# Minibinder design against Trichuris major sperm protein

The target is major sperm protein from Trichuris.

Target sequence: MAKQMPADIKTEPLDKLYFNAPFKEKKNYKIAVTNTGAKPLAWCVKSTNVSRISFDPSAGVLDANETFMFTAVTEVFEPTPENLKQDQITIEWILAPDGEGRKFNREWMQRDVIVRRKHITVFYNP

Starting minibinder sequence: DEERKISLEEFRELMTEEFNEEAEEFAKEIGDKEAAKSFLEFLKEFIEENVEELYEEAKNRKSLDELREKLKEYAEDLRDYFVRKYLR

All structures and outcomes here are computed predictions, and none is a laboratory measurement.

## Phenylalanine in place of Leu54

The first step puts phenylalanine in place of Leu54, a residue in the binder's second helix that rests against the target's Met5. The modelled interaction gets weaker, so the starting design remains the parent, the best design so far and the basis for the next step.

Phe54 still reaches Met5 but finds no new partner. Both side chains are hydrophobic, so the difference is probably one of shape, with the rigid ring fitting less well than leucine.

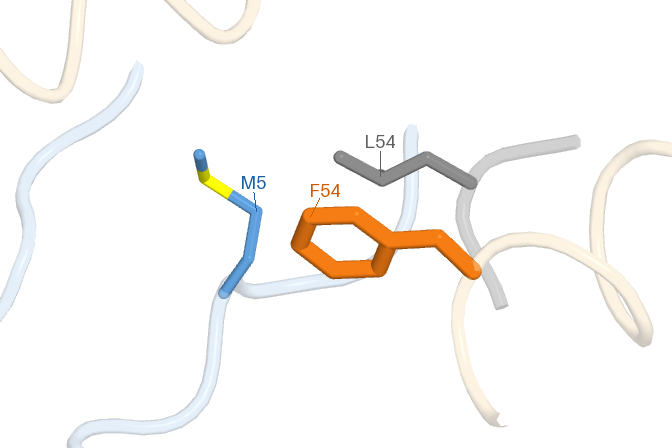
Phenylalanine in place of Leu54 beside target Met5, with the old side chain in gray, the new one in orange and the target in blue. In every panel, a dashed line is a polar contact in that particular model; the text counts only contacts that most of the models share.

## Leucine in place of Glu49, alanine in place of Tyr74

This step combines leucine in place of Glu49, in the second helix, with alanine in place of Tyr74, in the third. Glu49 only grazes the target's Met1, while Tyr74 lies against its Met5 and Arg116. The modelled interaction hardly changes, and neither mutation is kept.

Leu49 has no lasting partner, Ala74 just brushes Met5, and the binder's Lys70 comes near the like-charged target Lys118. The contacts do not explain why losing the ring costs so little, and the mutations could be masking each other.

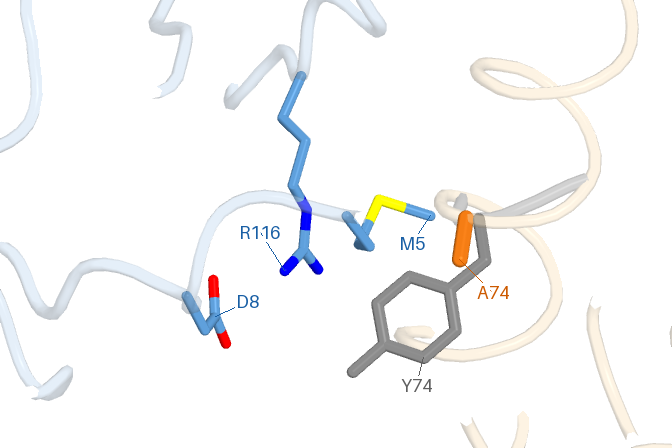
Alanine in place of Tyr74, with target Met5, Asp8 and Arg116.

## Arginine in place of Ala58

Ala58, in the binder's second helix, has no regular contact with the target. With arginine in its place, the modelled interaction gets stronger, and this design becomes the parent.

Arg58 lies against the target's Asp8 and forms a salt bridge with it. The binder's Tyr74 now also touches and hydrogen-bonds to Asp8, while Lys70 gives up its own salt bridge there. The likely gain is a long, positive side chain that reaches a carboxylate alanine cannot, along with the rearrangement around it.

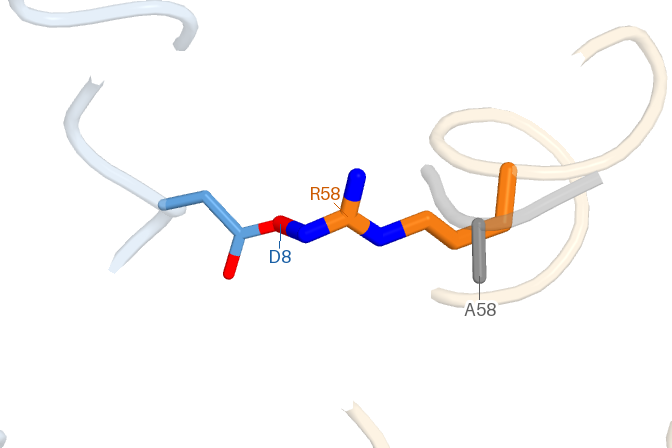
Arginine in place of Ala58, with target Asp8.

## Lysine in place of Glu69

Lysine in place of Glu69 reverses a charge in the binder's third helix, at a position with no consistent target partner. The modelled interaction stays about level, and the parent is unchanged.

Lys69 also stays clear of the target, which probably explains why the charge matters so little. The binder's Tyr74 loses its packing against target Asp8, at no evident cost.

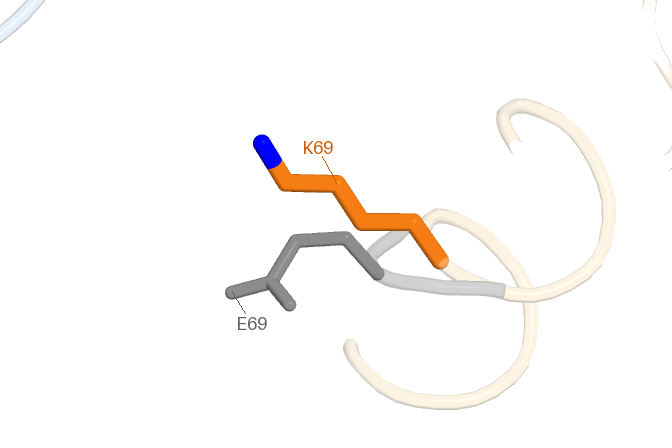
Lysine in place of Glu69, with no target residue close enough to be drawn.

## Aspartate in place of Glu49

In the current parent, the binder's Glu49 has no dependable contact with the target. Aspartate in its place keeps the charge on a shorter side chain. This leaves the modelled interaction much as it was, and Glu49 stays.

Asp49 skims the target's Ala2. At target Asp8, the binder's Lys70 regains its salt bridge and Tyr74 loses its packing. Position 49 appears too peripheral for its length to matter.

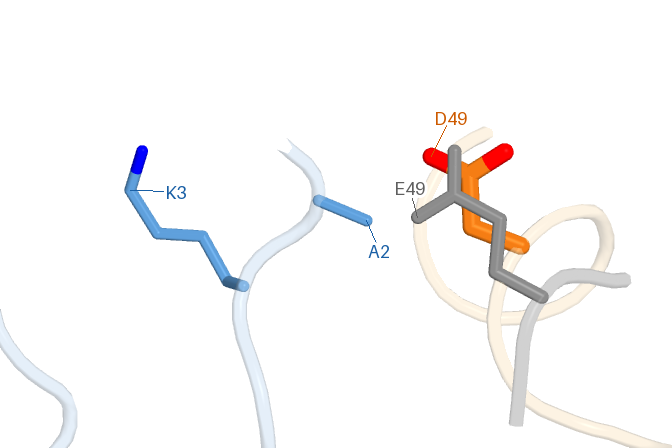
Aspartate in place of Glu49, with target Ala2 and Lys3.

## Lysine in place of Arg61, tyrosine in place of Lys62

The loop between the binder's second and third helices receives lysine in place of Arg61 and tyrosine in place of Lys62. Neither old residue holds a contact with the target in this parent. The modelled interaction strengthens, and both mutations are carried forward.

Lys61 hydrogen-bonds to the backbone of target Thr36, and Tyr62 hydrogen-bonds to target Asp8. The binder's Glu49 also settles against target Met1, and its Lys70 is no longer close to the like-charged target Arg116. Bringing the loop into the interface probably helps, though the gain cannot be assigned to either mutation alone.

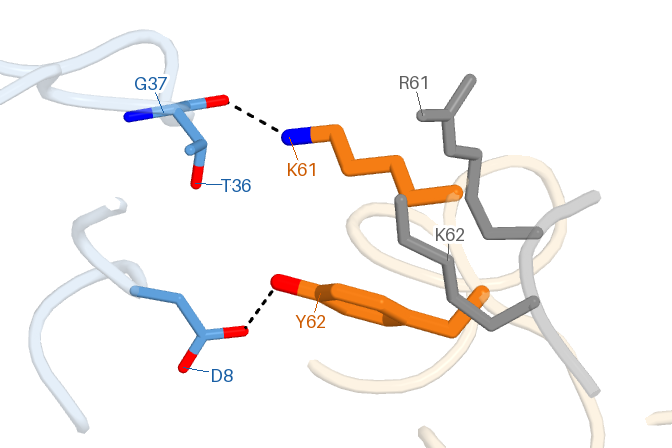
Lysine in place of Arg61 and tyrosine in place of Lys62, with the old binder laid onto the new pose and target Asp8, Thr36 and Gly37 drawn.

## Methionine in place of Phe46

This step puts methionine in place of Phe46, whose ring extends from the binder's second helix to meet target Met5. The modelled interaction gets much weaker, and the parent keeps its phenylalanine.

Met46 touches target Lys3 as well as Met5. The binder's Asn50 gains hydrogen bonds to the backbone of both residues, and Glu49 shifts from target Met1 to Ala2. These added contacts do not account for the loss. One possibility is that a broad, rigid ring supports Met5 and the binder's own core better than a flexible chain does.

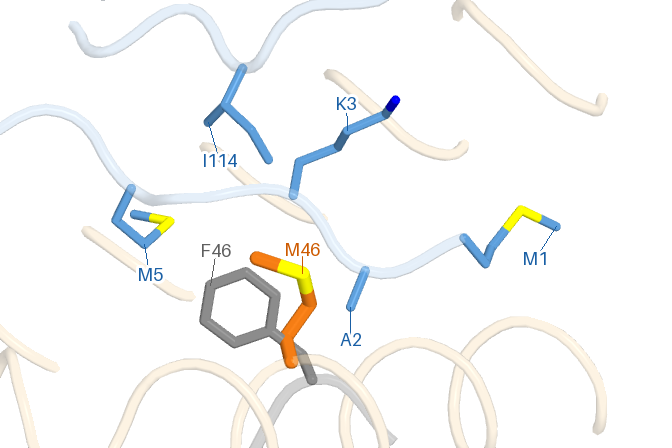
Methionine in place of Phe46, with target Met1, Ala2, Lys3, Met5 and Ile114.

## Tyrosine in place of Arg58, valine in place of Asp80

Here the binder takes tyrosine in place of Arg58 and, in its third helix, valine in place of Asp80. Arg58 forms a salt bridge with target Asp8, although it also sits near the positive target Arg116. Asp80 forms a salt bridge with target Arg117. A large drop in the modelled interaction follows, and both mutations are discarded.

Tyr58 still touches Asp8 and Val80 still touches Arg117, but neither offers an opposite charge. The binder's Tyr74 also loses its hold on Asp8. Mere contact seems a poor substitute for charge pairing here, though each mutation's share of the loss is unknown.

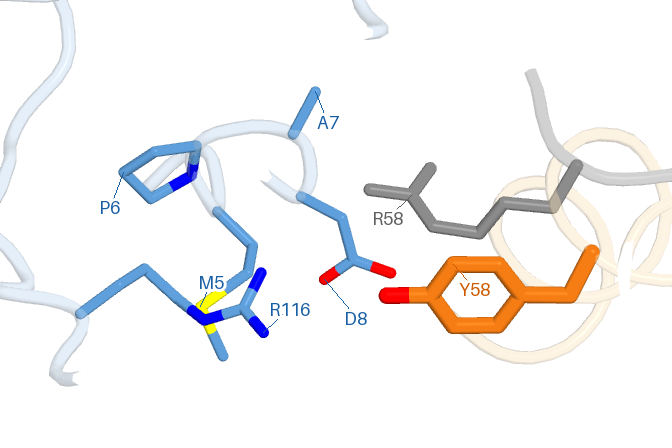
Tyrosine in place of Arg58, with target Met5, Pro6, Ala7, Asp8 and Arg116.

## Glutamate in place of Tyr74

The binder's Tyr74 now lies against target Met5, Asp8 and Arg116, and hydrogen-bonds to Asp8. With glutamate in its place, the modelled interaction weakens sharply, so tyrosine stays.

Glu74 keeps contact with Met5 and forms a salt bridge with Arg116, but it sets a negative charge beside Asp8. The binder's Asp77 trades its salt bridge from Arg116 to target Arg117 and picks up target Val115. Repulsion from Asp8 and the lost hydrogen bond plausibly outweigh the new pairing. That would fit the milder result with uncharged alanine, which was tried alongside another mutation and before Tyr74 engaged Asp8.

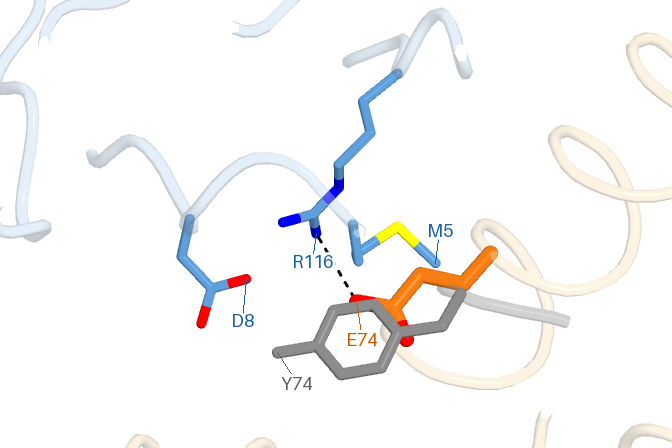
Glutamate in place of Tyr74, with target Met5, Asp8 and Arg116.

## Tryptophan in place of Tyr74, serine in place of Asp77

This step pairs tryptophan in place of Tyr74 with serine in place of Asp77, a helical turn away. Tyr74 spans target Met5, Asp8 and Arg116. Asp77 rests against Arg116, forms a salt bridge with it and hydrogen-bonds to the backbone of target Arg117. The result is a weaker modelled interaction, and the parent stands.

Trp74 retains only Met5, while Ser77 touches Arg116 without the salt bridge or the backbone bond. The binder's Lys70 pairs with Asp8 again. Losing the tyrosine hydroxyl, the aspartate carboxylate or both is the probable cause.

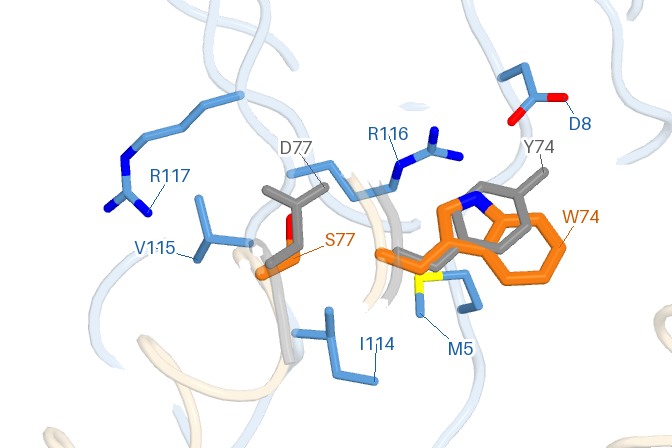
Tryptophan in place of Tyr74 and serine in place of Asp77, with target Met5, Asp8, Ile114, Val115, Arg116 and Arg117.

## Methionine in place of Phe42

Phe42, in the binder's second helix, leans on target Met1. Methionine in its place makes no appreciable difference to the modelled interaction and is not adopted.

Met42 loses touch with the target, while the binder's Glu49 gains a hydrogen bond to the backbone of target Ala2. Contacts with the tip of the target chain come and go between designs, which suggests they contribute little.

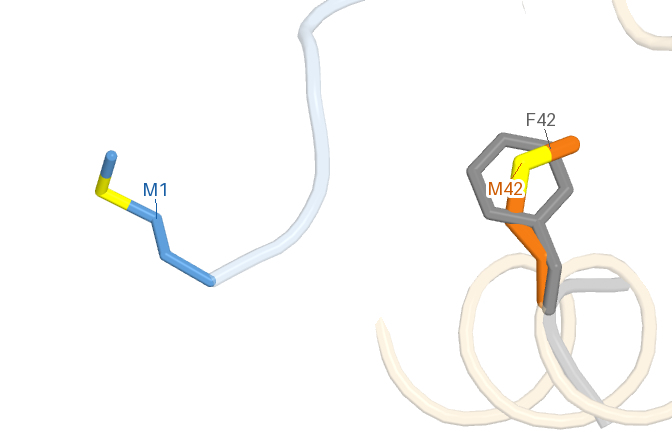
Methionine in place of Phe42, with target Met1.

## Glutamine in place of Glu73

Glutamine in place of Glu73 removes a charge from the binder's third helix. The glutamate forms a salt bridge with target Arg116 but also lies near the negative target Asp8. The modelled interaction is essentially unchanged, and Glu73 remains.

Gln73 has no persistent target contact. An attraction and a repulsion disappear together, and they may roughly cancel.

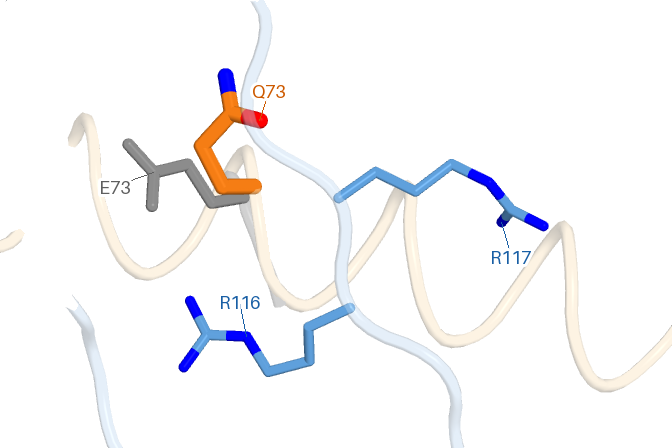
Glutamine in place of Glu73, with target Arg116 and Arg117.

## Leucine in place of Lys70

In this parent, Lys70 in the binder's third helix rests against target Asp8 without forming a salt bridge. Leucine in its place makes the modelled interaction stronger, and the design becomes the new parent.

Leu70 also rests against Asp8, and the binder's Glu49 lets go of target Met1, so the contacts offer no clear explanation. With the binder's Arg58 already pairing with Asp8, a compact, branched side chain may fill the neighbouring space better than a long, flexible one.

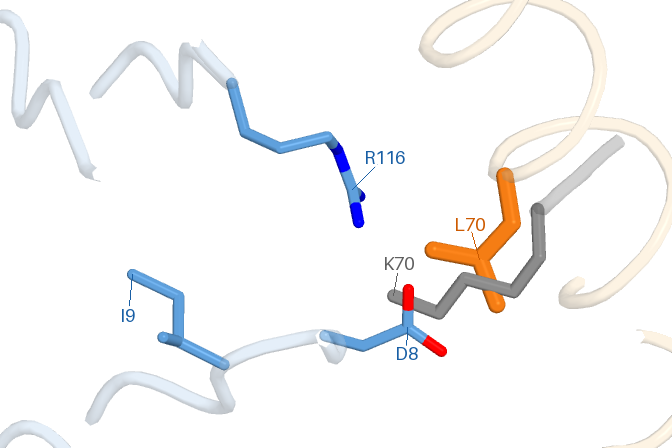
Leucine in place of Lys70, with target Asp8, Ile9 and Arg116.

## Lysine in place of Glu25

This step puts lysine in place of Glu25, which sits in the binder's first helix and does not engage the target. The modelled interaction holds roughly steady, and the mutation is left out.

Lys25 finds no partner either, and is probably too remote to matter. Elsewhere, the binder's Lys85 comes near the like-charged target Lys3 with no apparent penalty.

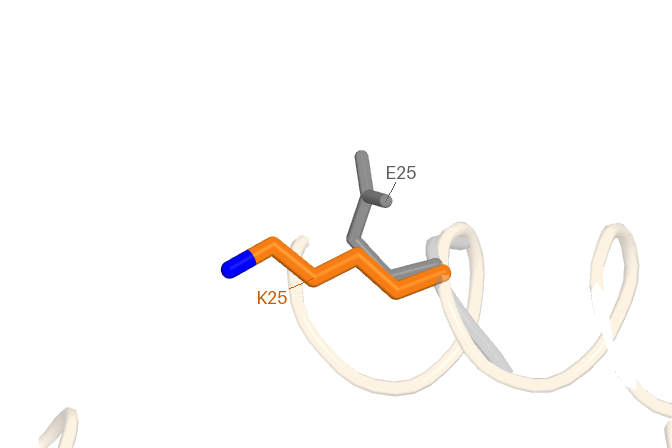
Lysine in place of Glu25, with no target residue close enough to be drawn.

## Glutamine in place of Arg88

Arg88 ends the binder chain and has no stable contact with the target. With glutamine in its place, the modelled interaction is about the same, so the parent carries on.

Gln88 is equally uninvolved and no other contact changes, suggesting that this terminal charge plays little part.

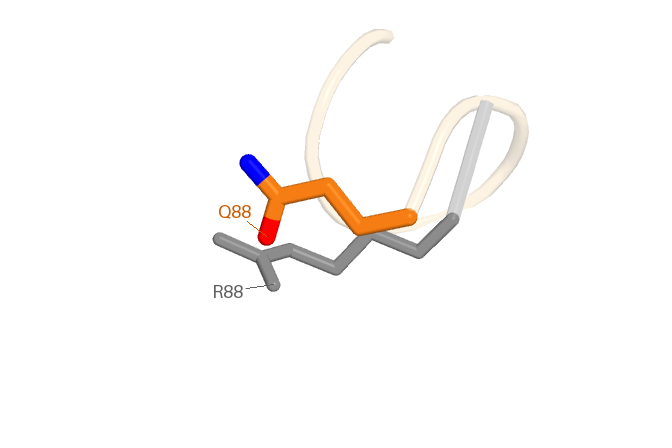
Glutamine in place of Arg88, with no target residue close enough to be drawn.

## Glutamine in place of Asn50

Glutamine in place of Asn50 lengthens an amide side chain in the binder's second helix, where asparagine just brushes target Lys3. Little happens to the modelled interaction, and Asn50 is retained.

Gln50 grazes target Ala2 as well as Lys3, but such glancing contacts seem too slight to count.

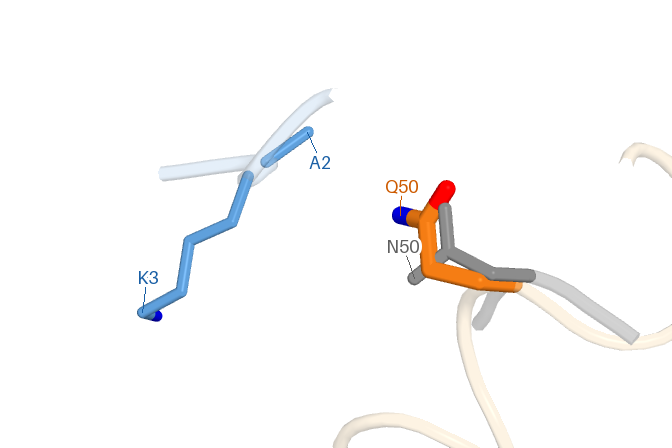
Glutamine in place of Asn50, with target Ala2 and Lys3.

## Methionine in place of Leu70

The binder's Leu70 sits against target Asp8. With methionine in its place, the modelled interaction gets weaker, and leucine is kept.

Met70 only skims Asp8. In the binder's loop, Lys61 loses its hydrogen bond to target Thr36 and Tyr62 loses its bond to Asp8, while Lys85 nears the like-charged target Lys3. Hydrophobicity alone appears insufficient at position 70. Leucine does better than both unbranched residues tried, perhaps because its shape helps seat the loop.

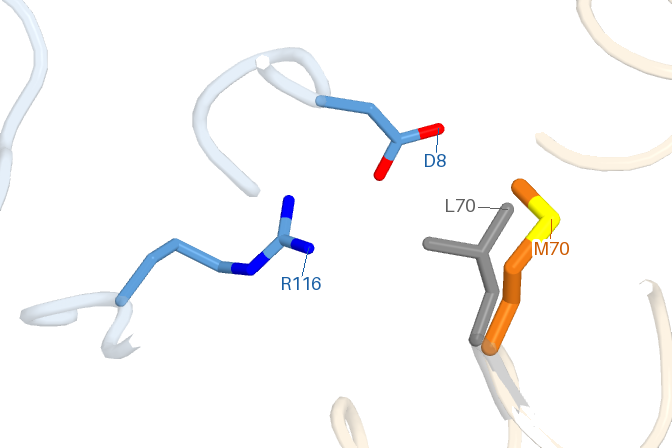
Methionine in place of Leu70, with target Asp8 and Arg116.

## The resulting design

The best design overall carries arginine in place of Ala58, lysine in place of Arg61, tyrosine in place of Lys62 and leucine in place of Lys70. Its modelled interaction is much stronger than that of the starting design, and its interface is predicted with confidence.

Final sequence: DEERKISLEEFRELMTEEFNEEAEEFAKEIGDKEAAKSFLEFLKEFIEENVEELYEERKNKYSLDELRELLKEYAEDLRDYFVRKYLR

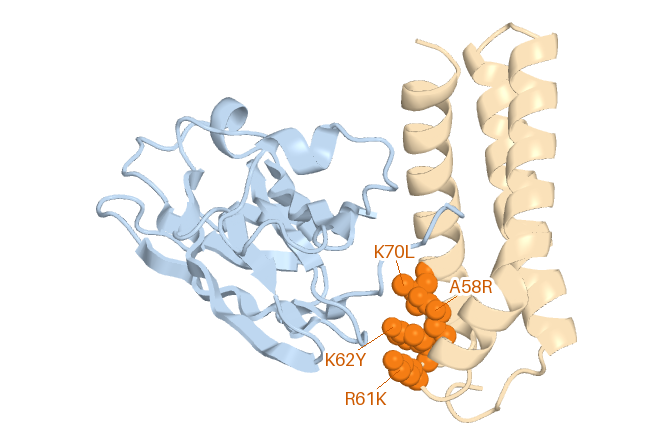
The whole final complex, with the target in pale blue, the binder in pale orange and the side chains that differ from the start as orange spheres.

## What this target wants from a binder

The predictions favor a binder that surrounds the target's Asp8, where all the retained mutations cluster. Arginine at binder position 58 supplies the opposite charge, tyrosines at 62 and 74 supply hydrogen bonds, and leucine at 70 fits alongside. Tyr62 also contacts target Lys10, while the binder's Lys61 reaches the backbone of target Thr36.

Around target Met5, the predictions favor hydrophobic side chains of a particular shape: phenylalanine at binder position 46 and leucine at 54, accompanied by Tyr74 and Leu78.

Along the target's stretch from Arg111 to Arg117, the favored design has aspartates at binder positions 77 and 80, pairing with Arg116 and Arg117, although each was changed only together with another residue. The binder's Tyr81 covers target Asp112 to Ile114, Arg84 hydrogen-bonds to the target backbone, and Lys85 pairs with Asp112. These residues and Leu78 were never varied, so their importance is inferred from contacts alone.

The predictions argue against a negative charge at binder position 74, methionine at 46 or 70, phenylalanine at 54, and giving up the charges at 58 and 80 together. The mutations tried at 25, 42, 49, 50, 69, 73 and 88 bring little predicted change.